# Reading a nanobody interface with a DUF2147 protein

Our target is a DUF2147 domain-containing protein from Alphaproteobacteria: MGRVSKGIAFAVLAIGVATPAVAGDPTGNYQRKNGDKVHVWVAEDKLYCRITEGKKKDFEMCHGMSPQGEAWFGKKMKHPGMPGFMTFNGTVTHDAKSIKIKGCAMGKSMCDSEVWTKLD

Our binder starts as this nanobody: QVQLVETGGGLVQPGGSLRLSCTASGFTFSSHVMTWYRQAPGKQRELVAVINSAGDSTNYTDSVRGRFTISRDNTKNMVYLQMNSLKPEDTAVYYCNVLFSESWGQGTQVTVSS

A model of the two together, with the target as the first chain:
Amino acid sequence: MGRVSKGIAFAVLAIGVATPAVAGDPTGNYQRKNGDKVHVWVAEDKLYCRITEGKKKDFEMCHGMSPQGEAWFGKKMKHPGMPGFMTFNGTVTHDAKSIKIKGCAMGKSMCDSEVWTKLD
Amino acid sequence: QVQLVETGGGLVQPGGSLRLSCTASGFTFSSHVMTWYRQAPGKQRELVAVINSAGDSTNYTDSVRGRFTISRDNTKNMVYLQMNSLKPEDTAVYYCNVLFSESWGQGTQVTVSS
């Protein structure tokens, strides 16, 4: 009989394909708590971000982050509040209204984060 | 707005000790990793010590490990740096901060000289 479990398998596959489990595209303009504006974009499956307005205009905080599940990950990231030779491992997550940058330095438990609010 | 006030610096002989203090305000202190940086004349600012938000995990740059101890008091919004066995190379202005912040205090001068 052709009805055995065929339809169940098709329904499961269709549901699985429709899930938004990828990192998504956070491309857009954001504002940091200090008032800086940051442009975020994705090119060739890598995430980039740069300050577009503020004292550190043109500072590149994200330069080629790779997708990992629902997040973006990068090594050797830079932050305008750190000395210029210092880098950190960073994770970017996002939702419809914001981006969260998490970074860790000098150990796994030495992590902090900041949130950027999406502009239009 | 973030404010950081460093105190406790001074002139000390090699082998001596100093305890630096940092009072922080304008943010939720107990939620952030705190750091000490230093900057010697003509050099770039460098990270010296770091402590997690709970105060139960610390790390240090190699040149100060075993001589300096970072600690914090979340009830007073303070972070400390106990500096023992001081060397001339420790001469610098010392700054405290959160891990990712562009606001800086005036710092406190530590001078180690015979």

Every structure and outcome here is computed, and nothing is measured in an assay. Residues are numbered sequentially along each chain, without an antibody scheme.

The site combines strands, carrying the target's Arg32, Phe88 and Asp112, with loops rich in methionine. The binder's CDR1 lies by Met110 through Asp112, its CDR2 by Met106 through Met110, and its CDR3 reaches from Asp112 to Arg32. Each trial starts from the baseline, the best design so far.

## Trial 1: Leu99Asn/Ser101Trp

Probably, Leu99Asn/Ser101Trp in CDR3 leaves the binder holding the target less tightly. Asn99 keeps leucine's contact with the target's Asp112 and hydrogen-bonds to the Ser113 backbone. Where serine only brushed the target, Trp101 hydrogen-bonds to its His79 and Glu114. But the binder's Phe100 loses His79, and its Ser57 loses a hydrogen bond to Ser109. The bulky indole may displace its neighbor, though we cannot separate the swaps.

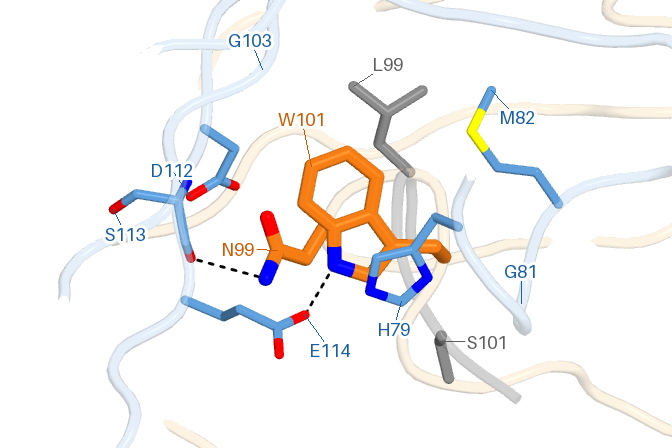
Leu99Asn/Ser101Trp near the target's His79, Asp112 and Glu114, with old side chains gray, new ones orange and target residues blue. The close-ups each come from a single predicted structure, whose polar contacts are dashed; a bond that most other predictions lack is treated as absent in the text.

## Trial 2: Leu99Met/Phe100Val

Leu99Met/Phe100Val in CDR3 likely makes a far poorer binder than the baseline. Leu99 rests against the target's Asp112, and Phe100 nestles among its His79, Met82, Phe88, Gly103 and Asp112. The variant has no reliable placement, so we cannot read its contacts or yet blame either swap.

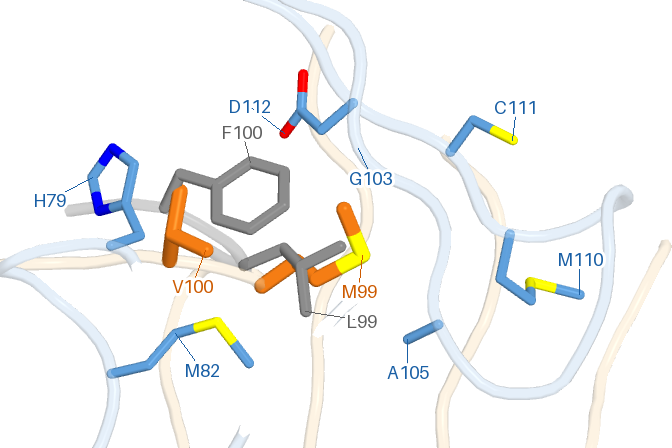
Leu99Met/Phe100Val beside the target's His79, Met82 and Asp112.

## Trial 3: Asp56Ser

Asp56Ser, compared with the baseline, produces about equivalent predicted binding. Neither residue at this CDR2 position keeps contact with the target, so the charge seems dispensable. The binder's Glu102 loses its hydrogen bond to the target's Asn34 at no apparent cost.

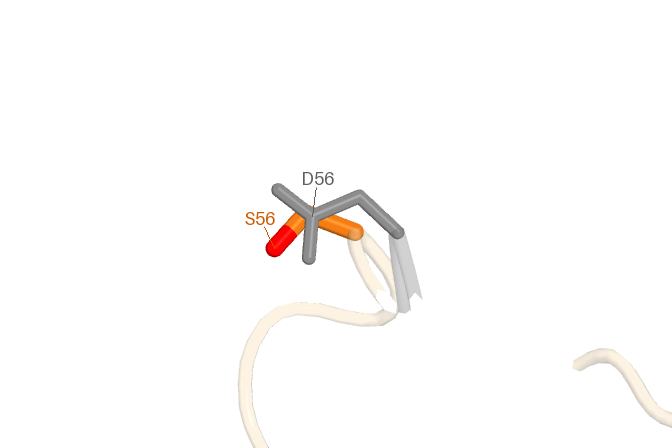
Asp56Ser, with no target residue close enough to draw.

## Trial 4: Ser31Lys/Asn52Asp

Per the model, Ser31Lys/Asn52Asp probably leaves recognition intact. Lys31 in CDR1 only grazes the target's Asp112, as serine did, and forms no salt bridge. Asp52 in CDR2 stays at the edge of the target's Met110. The binder's Ser57 trades its hydrogen bond to Ser109 for contact with Met110, suggesting an adaptable rim.

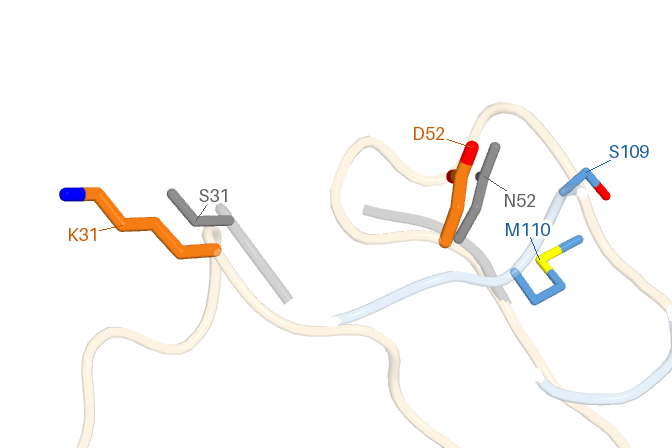
Ser31Lys/Asn52Asp with the target's Ser109 and Met110.

## Trial 5: Ser57Ala/Thr58Trp

Probably, Ser57Ala/Thr58Trp in CDR2 leaves binding about as tight. Alanine lacks the hydroxyl that bonded to the target's Ser109, and Trp58, like threonine, merely skims the target's Met110. That hydrogen bond again looks expendable.

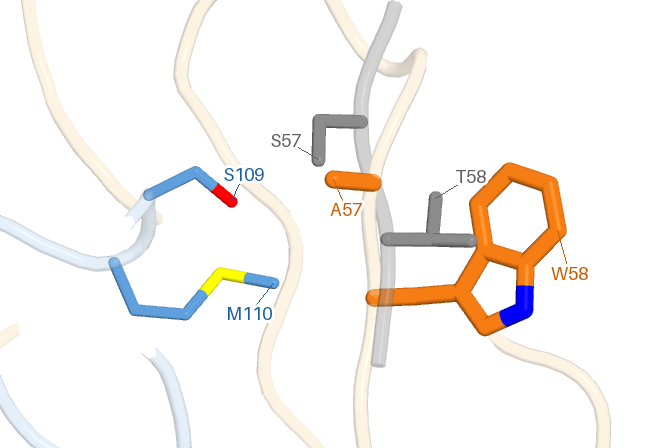
Ser57Ala/Thr58Trp near the target's Ser109 and Met110.

## Trial 6: Phe100Val

Phe100Val alone likely gives a far poorer binder. Again the model cannot place the nanobody with confidence, so this swap suffices to explain trial 2. Valine is hydrophobic but short, and presumably cannot span the pocket that the ring fills between the target's His79, Met82 and Phe88.

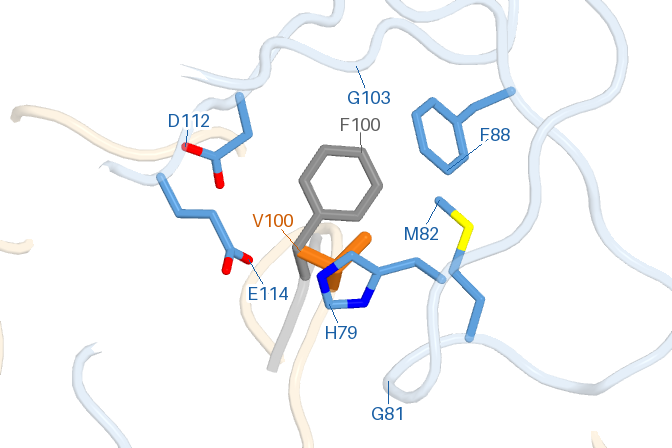
Phe100Val among the target's His79, Met82, Phe88 and Gly103.

## Trial 7: Thr58Trp

Thr58Trp alone produces computed binding equivalent to the baseline's. Both side chains only brush the target's Met110, so the larger ring apparently finds little to bury itself against.

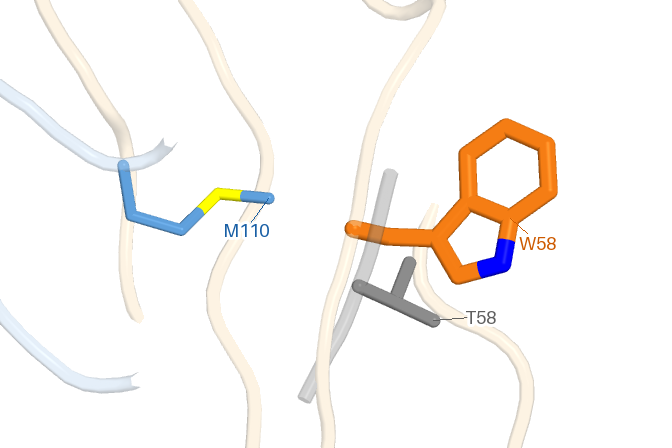
Thr58Trp beside the target's Met110.

## Trial 8: Val33Pro/Ser101Gly

Per the model, Val33Pro/Ser101Gly probably enhances recognition. Pro33 in CDR1 keeps valine's contacts with the target's Met110 and Cys111, while Gly101 in CDR3 only grazes the target's Gly81. Nearby, the backbone of the binder's Phe100 gains a hydrogen bond to Asp112, although its His32 loses some contact there.

Proline restricts a backbone and glycine frees one, so the loops may settle more comfortably, but neither swap can take sole credit. Both go into the baseline.

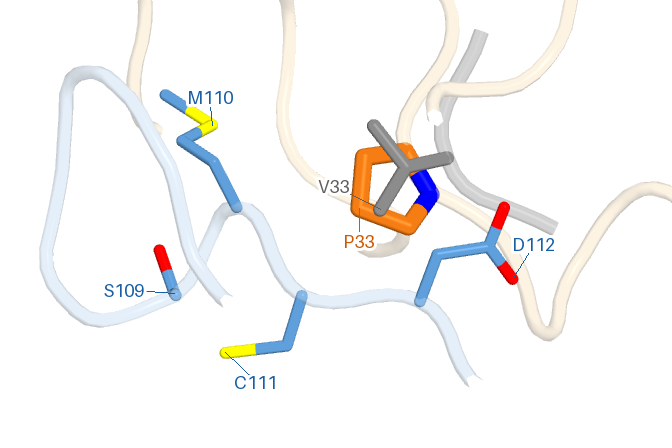
Val33Pro beside the target's Met110, Cys111 and Asp112.

## Trial 9: Thr58Met

Probably, Thr58Met leaves the binder holding on just as tightly. The flexible methionine makes the same glancing contact with the target's Met110 as threonine, so this position looks permissive.

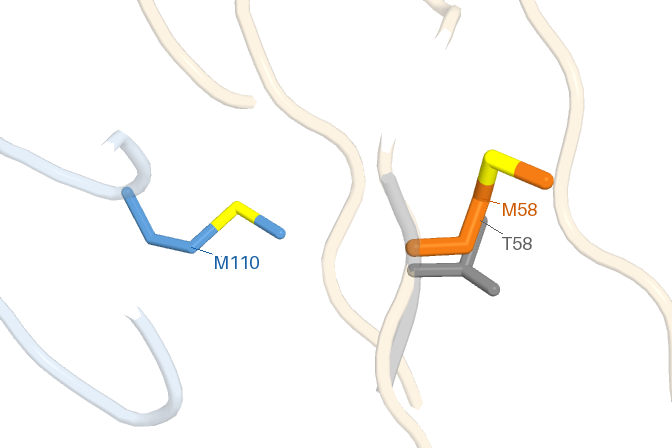
Thr58Met near the target's Met110.

## Trial 10: Val98Tyr

Val98Tyr in CDR3 likely makes a better binder than the baseline. Tyrosine, like valine, hardly reaches the target's Asp112, yet the binder's His32 and Pro33 now both press against that residue. The effect may be indirect, with the larger side chain supporting CDR1. We carry Tyr98 forward.

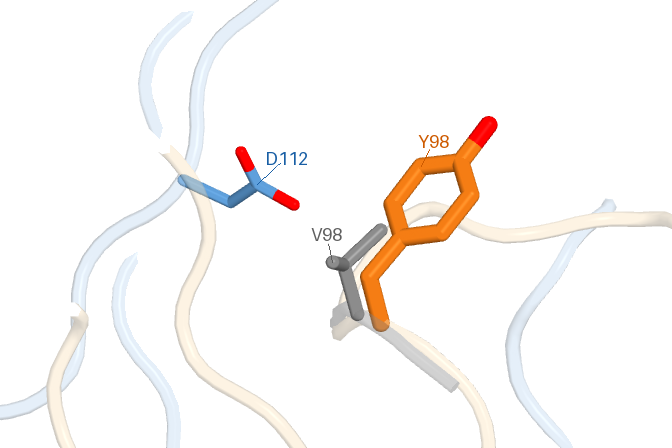
Val98Tyr near the target's Asp112.

## Trial 11: Glu102Val

Glu102Val in CDR3 produces much looser predicted binding than the baseline. Glutamate forms a salt bridge with the target's Arg32 and lies along its His79, Pro80 and Gly81. Valine, short and neutral, scarcely reaches any of them. Those lost interactions evidently outweigh any relief from repulsion by the target's Asp36 and Glu114.

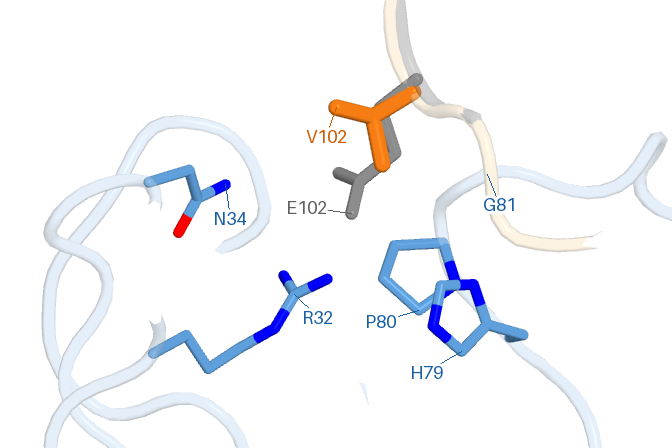
Glu102Val facing the target's Arg32, His79, Pro80 and Gly81.

## Trial 12: Asn52His/Phe100His

Per the model, Asn52His/Phe100His probably impairs recognition severely. Asn52 only skirts the target's Ser109 and Met110, whereas Phe100 fills the pocket by His79 and Phe88. No dependable arrangement emerges for the variant. Given trial 6, we suspect the smaller, more polar ring at 100, but the swaps are not tested apart.

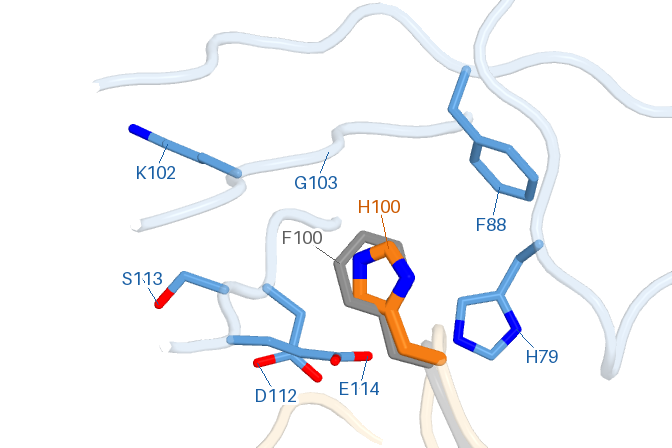
Phe100His among the target's His79, Phe88, Gly103 and Asp112.

## Trial 13: Ile51Phe/Asn52Asp

Probably, Ile51Phe/Asn52Asp in CDR2 leaves binding about as tight. Phe51 gives up isoleucine's faint contact with the target's Met110, while Asp52 sits closer against it than asparagine did. These small shifts may cancel, or simply matter little.

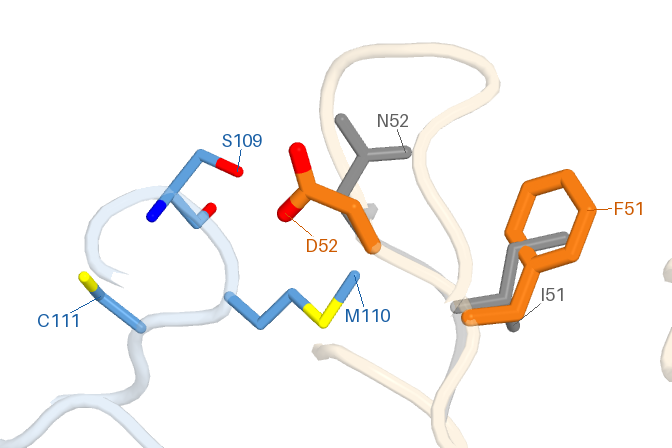
Ile51Phe/Asn52Asp near the target's Ser109, Met110 and Cys111.

## Trial 14: Ser57His/Leu99Trp

Ser57His/Leu99Trp likely gives a poorer binder. His57 turns a light touch into a hydrogen bond with the target's Ser109 and contact with Met110. Trp99 also reaches Met110, but abandons leucine's contact with the target's Met82. Meanwhile the binder's Leu47 and Val50 lose Met106, and its Glu102 loses His79. The added bulk may lever established contacts apart.

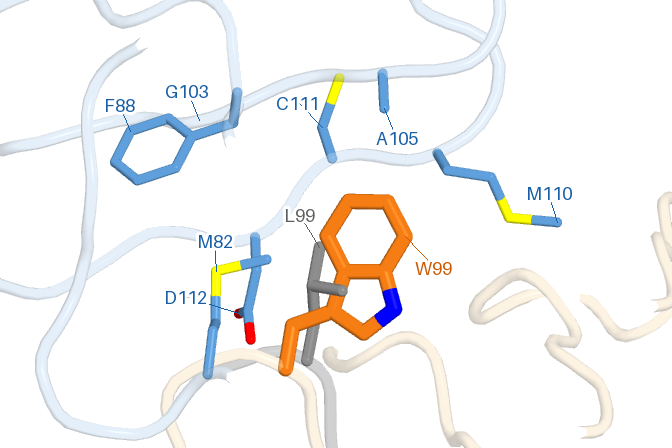
Leu99Trp among the target's Met82, Ala105, Met110 and Asp112.

## Trial 15: Ser53Gly

Ser53Gly produces computed binding on par with the baseline. Neither residue at this CDR2 position steadily touches the target, and the extra flexibility has no evident effect.

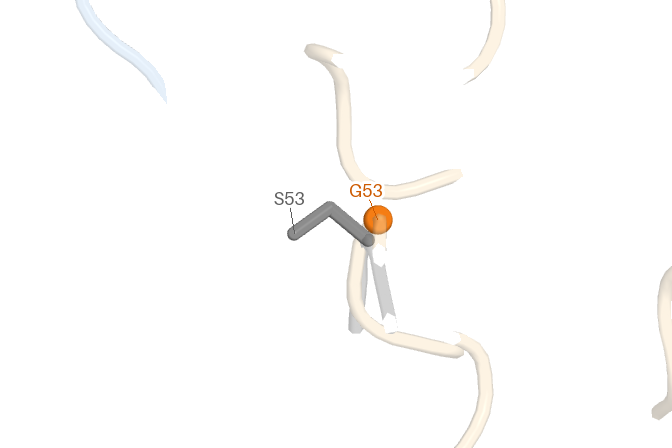
Ser53Gly, with no target residue near enough to show.

## Trial 16: Ile51Phe/Thr58Trp

Per the model, Ile51Phe/Thr58Trp probably enhances recognition. Phe51 loses isoleucine's slight contact with the target's Met110, and Trp58 skims it as threonine did, while the binder's Asn52 now rests against it. Each swap appeared earlier in variants with no gain. Together they may reshape CDR2, but the contacts do not really explain the result. We keep both.

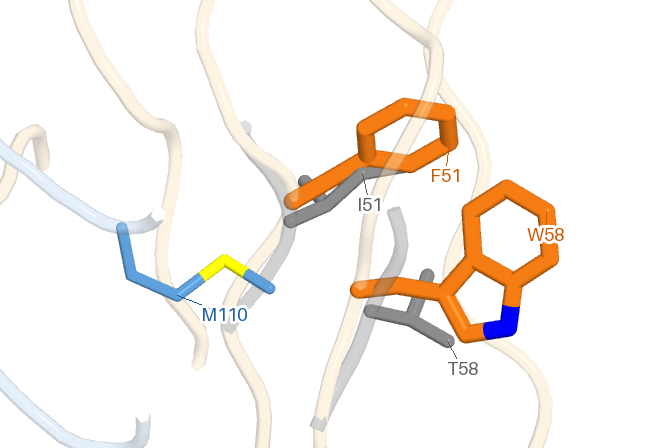
Ile51Phe/Thr58Trp near the target's Met110.

## What this target wants

The best design carries Val33Pro/Ile51Phe/Thr58Trp/Val98Tyr/Ser101Gly and is predicted to bind far better than the start, with a confidently modelled interface.

Its sequence is: QVQLVETGGGLVQPGGSLRLSCTASGFTFSSHPMTWYRQAPGKQRELVAVFNSAGDSWNYTDSVRGRFTISRDNTKNMVYLQMNSLKPEDTAVYYCNYLFGESWGQGTQVTVSS

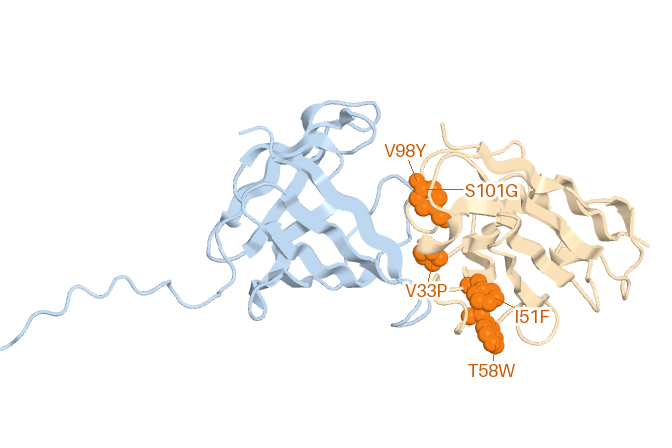
The final complex, with the target pale blue, the binder pale orange and the changed side chains as orange spheres.

The predictions favor keeping two CDR3 anchors. Phe100 supplies a large hydrophobic ring for the pocket formed by the target's His79, Met82 and Phe88, and Glu102 supplies a long acidic side chain for the target's Arg32.

Around them, the binder's His32 and Phe100 backbone hydrogen-bond to the target's Asp112, and its hydrophobic Leu47, Val50 and Leu99 cover the target's methionines. The framework's Tyr37 and Gln44 meet the target's Pro83 and Phe85, though neither is varied here.

The modelled gains seem to come from shaping the loops, through Pro33 with Gly101, then Tyr98, then Phe51 with Trp58. Binder positions 31, 53 and 56 look tolerant. The predictions argue against shrinking either anchor, and caution against tryptophan at 99 or 101, each tried only in a pair, where new contacts come at the expense of existing ones.